# Sequence Changes and Predicted Binding in a Nanobody Against a Ferredoxin-Domain Protein

## Starting design

The target is a (2Fe-2S) ferredoxin domain-containing protein from Bacillales. The binder is a nanobody. Every structure and every binding outcome described here is a computed prediction; none has been measured in the laboratory. Residues are numbered sequentially along each chain, not by an antibody scheme.

Target sequence: MDLEGRSDHFLMCHGKSCTRKGAEAVTNVIRETLAERDPAKTVHTTKTWCNGQCKHGPIVILYPKGTWYRSLTPILAKQLVLATLQQQPFFNHRFYRYTKGRFQKENDPKEG

Starting nanobody sequence: QVQLQESGGGLVQPGGSLRLSCAASGSISDILSAGWYRQAPGKQREQVATIDSDGTPYYADSVKGRFTISRDNAKNTVYLQMNSLKPEDTAVYYCNAIWAISPYDESESWGQGTQVTVSS

Modelled complex:
């Protein structure tokens, strides 16, 4: 594996809680979609262990942008891959962004 | 099978408001995510706003503060209130929904689209 020429990297949590909540199906869809739609292999993927957010699983992190996605399903994961390949932001189920040198949580819809 | 029907599009002046509705019909178990995408001529379809099963909304930066997504679970309908509309909001708006068929299976539906045109 060579990281040169890669623009994006999905870190896919396979801790116990994420696995119980369906991380394998999410990973399979991400990898299958990339195999079909990313012939230049610009996007890398890695299974990781627990990242401290397992109650919100399945968790996927888009590196180096630093965006974190919670409660992914196979269809949401496919949408995330397609948006990433189009260089478009994906915000559905995003719960952290990395901006201006720090992580920023998405706003709670009930905050006044 | 779930079908989505959008309504509420139209022609509006800059600064005006529209409210889009997306009604889901057919066999529905649980909606996991629902929302709105838009596509202008010659551009890629982009997310506008979505709402998850917890009721948490998500917005594109370009519409934050101007658009509000909400959901009426009794009517299986998702609404997009669009205020302070700008010419760059001109697009066909599509409703999207992801729902659980079972604990291990899910499906996706798209509406046919409704045109929103913002021009003086």
């Amino acid at each position: 594996m060579d990281l040169e020429g890669r623009s994006d990297h999905f870190l896919m949590c396979h801790g116990k809680s994420c696995t119980r909540k369906g991380a394998e199906a999410v990973t399979n869809v991400i990898r299958e979609t990339l195999a079909e739609r990313d012939p230049a292999k610009t996007v890398h993927t890695t299974k990781t262990w627990c990242n401290g957010q397992c109650k919100h699983g399945p968790i996927v992190i888009l590196y180096p942008k630093g965006t974190w996605y919670r409660s992914l399903t196979p269809i949401l994961a496919k949408q995330l891959v397609l948006a990433t390949l189009q260089q478009q932001p994906f915000f559905n189920h995003r719960f952290y962004r990395y901006t201006k040198g720090r992580f920023q949580k998405e706003n709670d819809p009930k905050e006044g | 099978q779930v079908q989505l029907q959008e309504s509420g599009g139209g022609l509006v002046q800059p600064g005006g408001s529209l409210r889009l509705s997306c009604a889901a019909s057919g066999s529905i178990s649980d909606i996991l995510s629902a929302g709105w995408y838009r596509q202008a001529p010659g551009k890629q379809r982009e997310q506008v706003a979505t709402i998850d099963s917890d009721g948490t909304p998500y917005y594109a930066d370009s519409v934050k503060g101007r658009f509000t997504i909400s959901r009426d679970n009794a009517k299986n309908t998702v609404y997009l209130q669009m205020n302070s509309l700008k010419p760059e909001d001109t697009a066909v708006y599509y409703c999207n929904a992801i729902w659980a068929i079972s604990p291990y299976d899910e499906s996706e539906s798209w509406g046919q689209g409704t045109q929103v045109t913002v021009s003086s």

The starting design is modelled with two main contact areas. CDR3 covers the target's Thr73–Gln79 stretch: binder Ile98 packs on target Ile75 and Leu76, binder Glu106 hydrogen-bonds to target Thr73 and to the backbone of target Ile75, and binder Glu108 packs on target Ile75 and hydrogen-bonds to target Gln79. CDR2 faces Arg70 and the Asn92–Arg94 loop of the target. There, binder Asp52 and Asp54 form salt bridges with target Arg70, binder Thr50 hydrogen-bonds to target Asn92, and binder Tyr58 packs on target Phe91, His93 and Arg94. Between these areas, framework residue Gln47 packs on target Phe90 and Phe91.

## Trial 1: I28T/T56R/P103K/E106S

The substitutions I28T (CDR1), T56R (CDR2), P103K and E106S (both CDR3) are made together, and predicted binding is greatly reduced. The current lead remains the starting design. Binder Ile28 and Pro103 have no steady target contact to lose, and Thr56 only grazes target Arg70. Glu106 is the substantial contact, reaching target Thr73, Pro74 and Ile75. The variant's placement is not modelled reliably, so its new contacts are unknown. Loss of the acidic group at 106 may contribute, but four changes arrive at once.

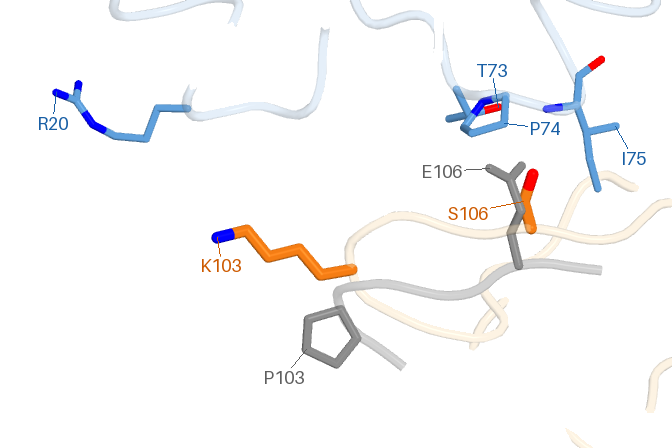
Close-up of E106S and P103K, with the variant laid onto the earlier design's pose: old side chains are gray, new ones orange, and target residues Arg20, Thr73, Pro74 and Ile75 blue. Each close-up shows one of several predicted models, with close polar atoms joined by dashes; the description keeps to bonds found in a majority of the models.

## Trial 2: T56A/P57N/Y59F/S107A

Three CDR2 substitutions, T56A, P57N and Y59F, join S107A in CDR3. The combination is strongly disfavored by the calculation, and the current lead is unchanged. None of the replaced side chains is a major contact: Thr56 lightly touches target Arg70, Tyr59 target Phe91, and Ser107 target Ile75, while Pro57 has no steady partner. The model offers no dependable pose for the variant. The known contacts therefore do not explain the size of the loss, nor which substitution matters.

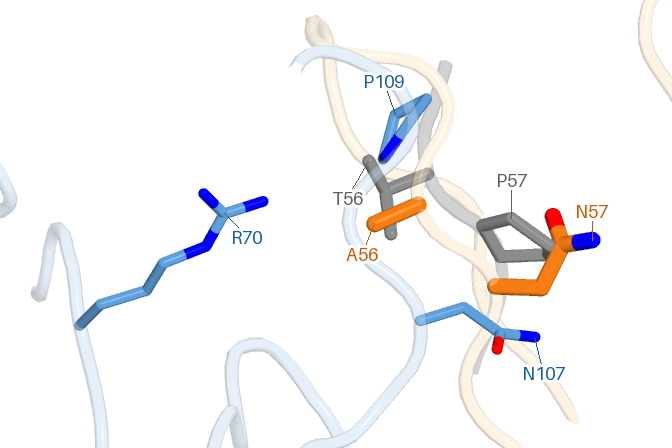
Close-up of T56A and P57N, with target residues Arg70, Asn107 and Pro109.

## Trial 3: P57L/I98V/W99Y/E106D

P57L in CDR2 is combined with I98V, W99Y and E106D in CDR3, and predicted binding is improved. All four substitutions are carried forward in the new current lead. Val98 still packs on target Ile75 and Leu76. Asp106 keeps the hydrogen bonds to target Thr73 and the Ile75 backbone, and now also packs on Thr73. The shorter acid probably suits this spot, since it retains the charge and the contacts. The backbone of Leu57 gains a hydrogen bond to target Asn107, and binder Leu32 now packs on target Thr73. Residue 99 has no steady target contact before or after. The gain belongs to the group.

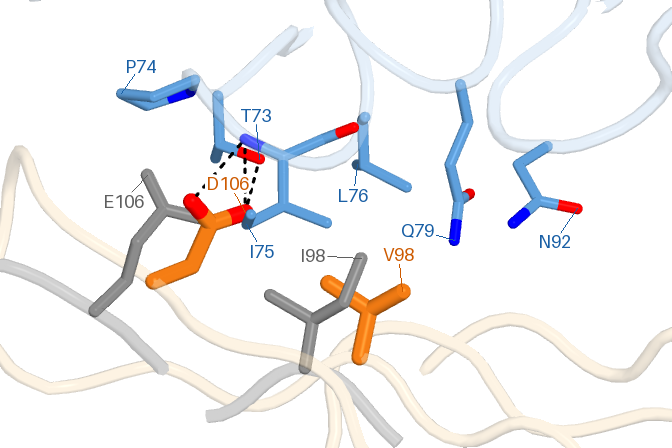
Close-up of E106D and I98V, with target residues Thr73, Pro74, Ile75, Leu76, Gln79 and Asn92.

## Trial 4: T56N/L57T/D106S

With T56N and L57T in CDR2 and D106S in CDR3, the variant is predicted to bind far worse, so the current lead stands. Before the change, binder Thr56 packs on target Asn107, the Leu57 backbone hydrogen-bonds to that same residue, and Asp106 engages target Thr73, Pro74 and Ile75. No trustworthy placement emerges afterward. Serine is smaller than aspartate and uncharged, which may weaken the hold at 106, although the two CDR2 changes could also contribute.

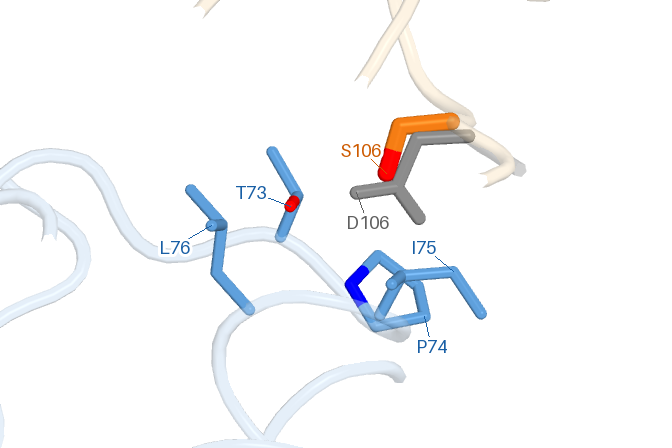
Close-up of D106S, with the variant laid onto the earlier design's pose and target residues Thr73, Pro74, Ile75 and Leu76 shown.

## Trial 5: L32V/T56L/L57F/D105E

This trial joins L32V in CDR1, T56L and L57F in CDR2, and D105E in CDR3. Predicted binding is reduced, though the pose survives, and the current lead is kept. Val32 packs on target Thr73 just as Leu32 does. In CDR2, Leu56 only skims target Arg70 and Asn107, where Thr56 packs on Asn107, and residue 57 loses its backbone hydrogen bond to target Asn107. Glu105 loses a slight touch on target Pro74. Binder Tyr58 also gives up its hydrogen bond to the backbone of target Arg94. The weaker CDR2 contacts are a plausible reason for the decline.

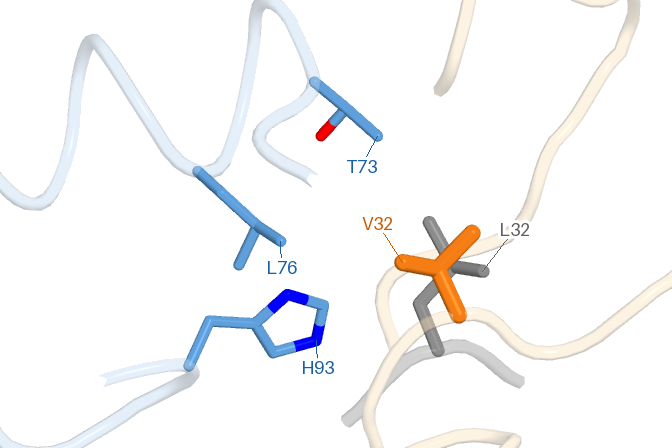
Close-up of L32V, with target residues Thr73, Leu76 and His93.

## Trial 6: Y59V/D106S/S107T

Y59V in CDR2 is paired with D106S and S107T in CDR3, and the result is expected to be a much weaker binder. The current lead does not change. Tyr59 and Ser107 make only light contact, with target Phe91 and Ile75 respectively, whereas Asp106 both packs on and hydrogen-bonds to the Thr73–Ile75 segment of the target. The variant has no well-defined pose. Removing the acid at 106 again accompanies a large loss, which suggests that its charge matters, but the neighboring changes prevent a firm assignment.

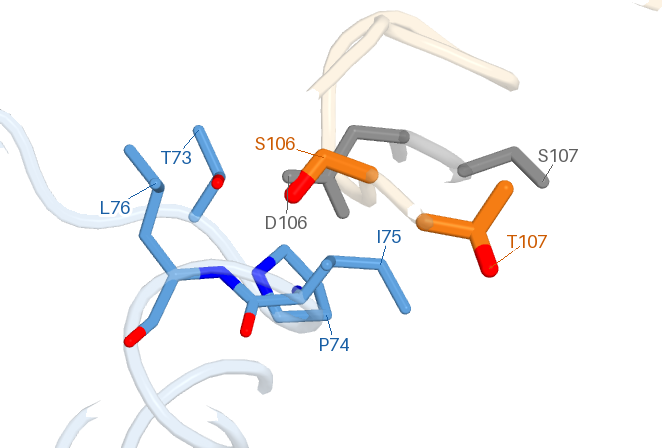
Close-up of D106S and S107T, with the variant laid onto the earlier design's pose and target residues Thr73, Pro74, Ile75 and Leu76 shown.

## Trial 7: D52A/Y58F/D105M/E108D

The CDR2 substitutions D52A and Y58F are combined with D105M and E108D in CDR3. Predicted binding is greatly reduced, and the current lead holds. Three of the original residues are well engaged. Asp52 forms a salt bridge with target Arg70, Tyr58 hydrogen-bonds to the backbone of target Arg94, and Glu108 packs on target Ile75 and hydrogen-bonds to Gln79. Alanine cannot form the salt bridge and phenylalanine lacks the hydroxyl, so polar contacts are probably lost in CDR2. The variant's own pose is too uncertain to confirm this.

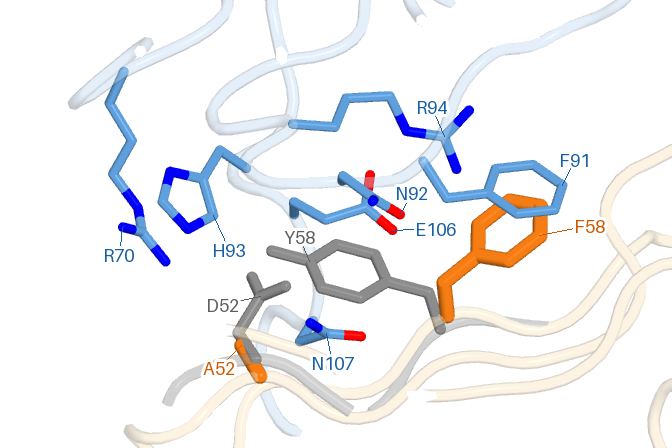
Close-up of Y58F and D52A, with the variant laid onto the earlier design's pose and target residues Arg70, Phe91, Asn92, His93, Arg94, Glu106 and Asn107 shown.

## Trial 8: L32P/Y59F/D106F

L32P in CDR1, Y59F in CDR2 and D106F in CDR3 form a combination that is strongly disfavored by the calculation. The current lead is retained. Leu32 packs on target Thr73, Tyr59 lightly touches target Phe91, and Asp106 has its hydrogen bonds to target Thr73 and the Ile75 backbone. Phenylalanine is bulky and cannot replace those hydrogen bonds through its side chain, a likely handicap at 106. The binding arrangement is unresolved, and the proline at 32 could be equally disruptive.

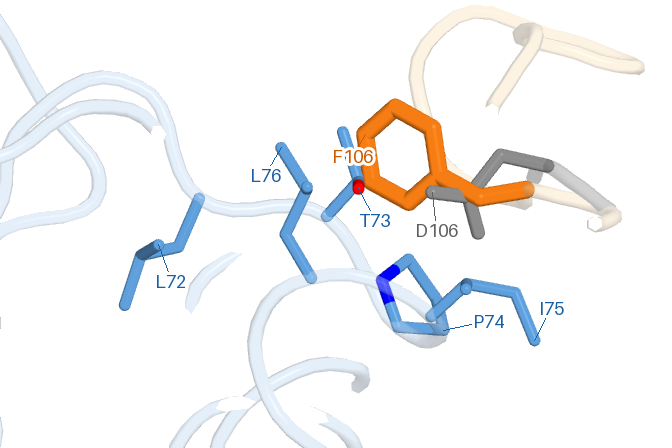
Close-up of D106F, with the variant laid onto the earlier design's pose and target residues Leu72, Thr73, Pro74, Ile75 and Leu76 shown.

## Trial 9: T50S/T56R/Y104P

With T50S and T56R in CDR2 and Y104P in CDR3, the variant is predicted to bind better. It becomes the current lead, carrying all three substitutions. Ser50 preserves the hydrogen bond to target Asn92. Arg56 gives up packing on target Asn107 and lies near the like-charged Arg70 of the target. Pro104 trades Tyr104's contacts with target Arg20, Lys21 and Gly22 for packing on target Ala25. Framework Gln44 gains a hydrogen bond to target Gln88. These mixed exchanges do not clearly explain the improvement.

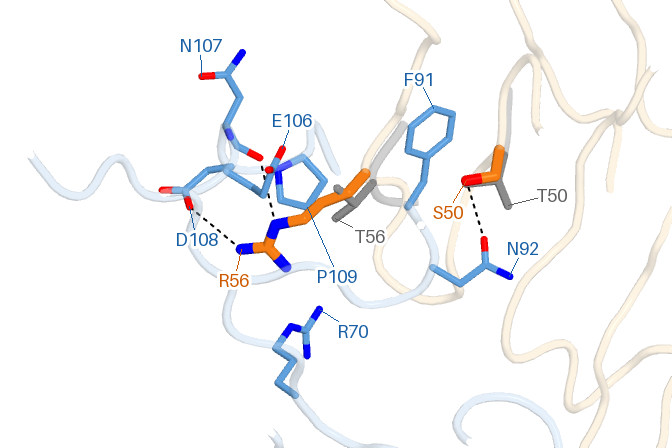
Close-up of T56R and T50S, with target residues Arg70, Phe91, Asn92, Glu106, Asn107, Asp108 and Pro109.

## Trial 10: S33T/D54E/V98I/P104Y

S33T in CDR1, D54E in CDR2, and V98I and P104Y in CDR3 together leave predicted binding greatly reduced. The current lead stays in place. Ile98 keeps target Ile75 and Leu76 and adds Gln79, while Tyr104 recovers its contacts with target Arg20, Lys21 and Gly22. The losses lie elsewhere: Thr33 no longer hydrogen-bonds to target Asn92, and Glu54 merely brushes target Arg70. Although glutamate keeps the negative charge, its extra length may not suit the salt bridge made by Asp54.

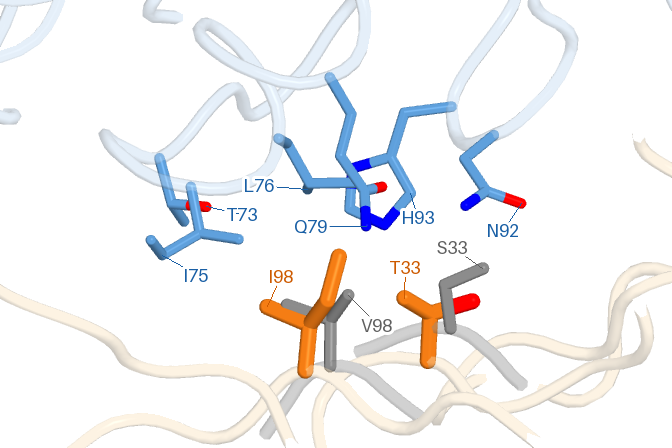
Close-up of V98I and S33T, with target residues Thr73, Ile75, Leu76, Gln79, Asn92 and His93.

## Trial 11: S33N/S50T/R56N

The variant with S33N in CDR1 and S50T and R56N in CDR2 is expected to be a weaker binder, and the current lead is unchanged. Asn33 retains both packing on and hydrogen bonding to target Asn92. Thr50 also keeps its hydrogen bond there and adds packing on target Phe91. Asn56 is no longer a like-charged neighbor of target Arg70, but makes only slight contact with it and with target Asn107. Nearby, binder Asp52 loses packing on target His93, and Tyr58 loses its hydrogen bond to the Arg94 backbone. Those indirect losses may outweigh the local gain.

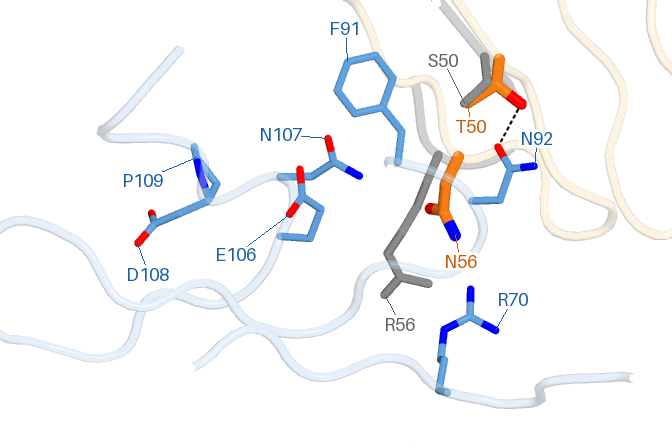
Close-up of R56N and S50T, with target residues Arg70, Phe91, Asn92, Glu106, Asn107, Asp108 and Pro109.

## Trial 12: S33T/S50T/D54Y

S33T in CDR1 is joined by S50T and D54Y in CDR2, and predicted binding is reduced. The current lead persists. Thr33 and Thr50 both maintain hydrogen bonds to target Asn92. Tyr54 packs on target Arg70 and His93 and hydrogen-bonds to target Ser71, but the salt bridge from Asp54 to Arg70 is gone. An uncharged aromatic ring is probably a poor substitute for an acid beside this arginine, even with the added contacts. Binder Leu32 also loses its packing on target Thr73.

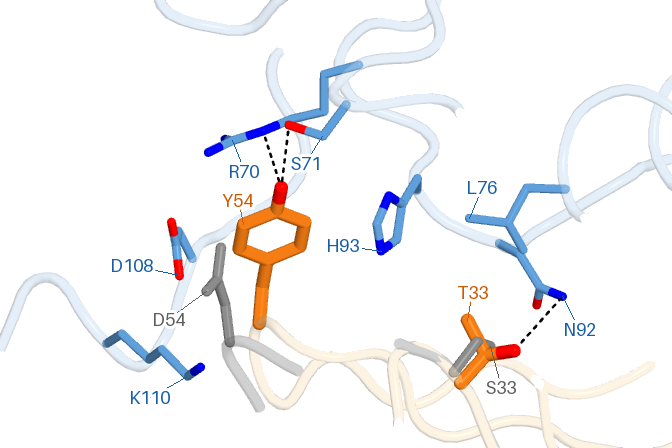
Close-up of D54Y and S33T, with target residues Arg70, Ser71, Leu76, Asn92, His93, Asp108 and Lys110.

## Trial 13: S50T/P103K/D106S

S50T in CDR2, with P103K and D106S in CDR3, is predicted to bind far worse, leaving the current lead as it was. Thr50 keeps the hydrogen bond to target Asn92, and residue 103 still lacks a steady partner. Ser106 continues to contact target Thr73 but loses both its packing on target Ile75 and its hydrogen bond to that residue's backbone. Serine's smaller, uncharged side chain is a likely contributor. Binder Leu32 and Pro104 also lose their packing on target Thr73 and Ala25.

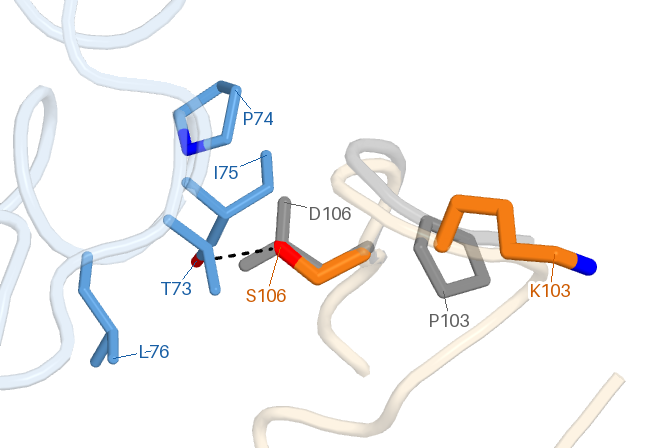
Close-up of D106S and P103K, with target residues Thr73, Pro74, Ile75 and Leu76.

## Trial 14: S50T/D54Y/Y58D/E108D

S50T, D54Y and Y58D in CDR2 are combined with E108D in CDR3, and predicted binding is greatly reduced. The current lead remains. Here the binder adopts a different pose, in which none of the four new residues has a steady target contact. The former links from Ser50 to target Asn92, Asp54 to Arg70, Tyr58 to the Phe91–Arg94 region, and Glu108 to Ile75 and Gln79 all disappear. Aspartate at 58 would sit near target Glu106 in the old pose, so charge repulsion may help to displace it.

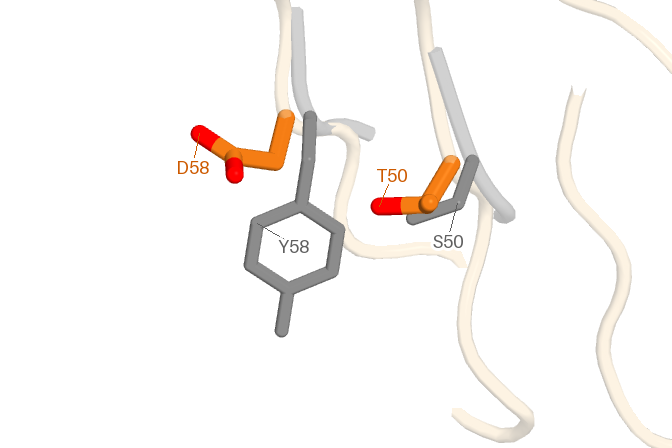
Close-up of Y58D and S50T, with the old binder laid onto the new pose; no target residue is close enough to be drawn.

## Trial 15: I28T/S33N/Y58K

I28T and S33N in CDR1 accompany Y58K in CDR2, and the calculation favors the combination. All three substitutions pass into the new current lead. Thr28 makes no steady contact, and Asn33 preserves the packing and hydrogen bond to target Asn92. Lys58 retains packing on target Phe91 and Arg94 and the hydrogen bond to the Arg94 backbone. It also forms salt bridges with target Glu106 and Asp108, which probably offset its closeness to like-charged Arg94. The backbone of binder Gly55 gains a hydrogen bond to the backbone of target Glu111.

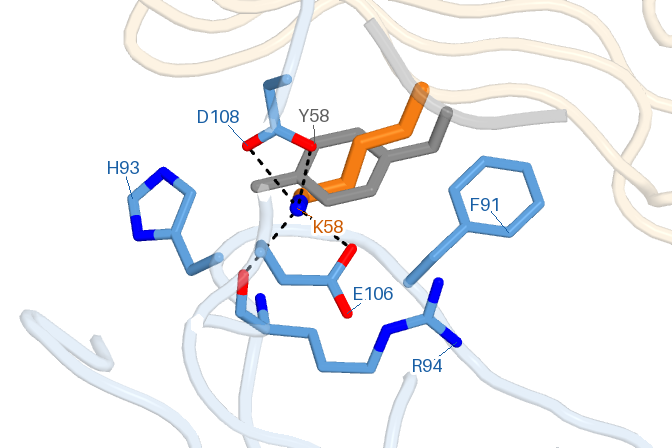
Close-up of Y58K, with target residues Phe91, His93, Arg94, Glu106 and Asp108.

## Trial 16: D30S/A34I/I101V/D105Y

D30S and A34I in CDR1 are made with I101V and D105Y in CDR3, and predicted binding is improved. The four substitutions enter the current lead. Residues 30, 34 and 101 have no steady target contact before or after. Tyr105, by contrast, packs on target Ala25 and Pro74, where Asp105 has no steady contact; an aromatic side chain plausibly suits this nonpolar patch. Binder Asn33 also packs on target Leu76, and Asp52 regains contact with target His93. Lys58 loses its salt bridge to target Glu106 but keeps the one to Asp108.

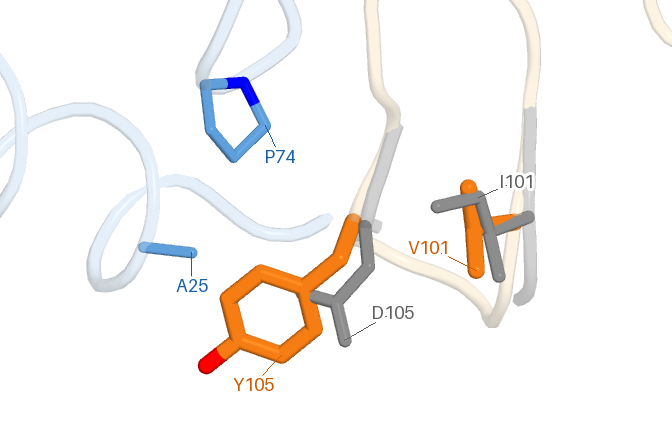
Close-up of D105Y and I101V, with target residues Ala25 and Pro74.

## Final design

The Trial 16 variant is the overall best, and is predicted to bind far better than the starting design.

Final nanobody sequence: QVQLQESGGGLVQPGGSLRLSCAASGSTSSILNIGWYRQAPGKQREQVASIDSDGRLKYADSVKGRFTISRDNAKNTVYLQMNSLKPEDTAVYYCNAVYAVSPPYDSESWGQGTQVTVSS

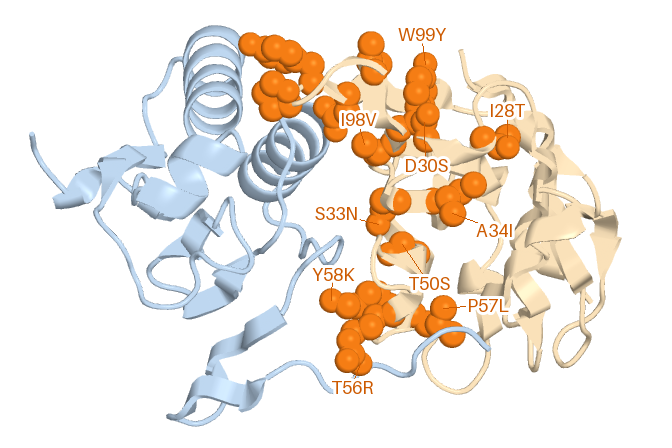
The whole final complex, with the target in pale blue, the binder in pale orange, and side chains that differ from the start as orange spheres.

## What this target wants from a binder

The predictions favor a CDR3 that pairs nonpolar packing with acids. Valine or isoleucine at 98 covers target Ile75 and Leu76. Position 106 favors an acid: aspartate belongs to every improved design, while serine and phenylalanine appear only in large losses. Glutamate at 108 is best kept, since both combinations that shorten it fail badly. Tyrosine at 105 adds packing on target Ala25 and Pro74.

In CDR2, Asp54 is the natural partner for target Arg70, and glutamate and tyrosine there accompany losses. Lysine at 58 suits the acidic Glu106 and Asp108 of the target, whereas aspartate and phenylalanine occur in disfavored groups. Serine at 50 and asparagine at 33 both reach target Asn92, but the evidence for each is mixed with other changes. Leucine at 57 is favored over the alternatives tried, again only in combination.

The main things to avoid are losing the acids at 54 and 106 and placing negative charge at 58. Changes at Tyr59 also accompany large losses that its light contact does not explain. Because every trial combines several substitutions, these preferences are best read as computed tendencies, not isolated effects.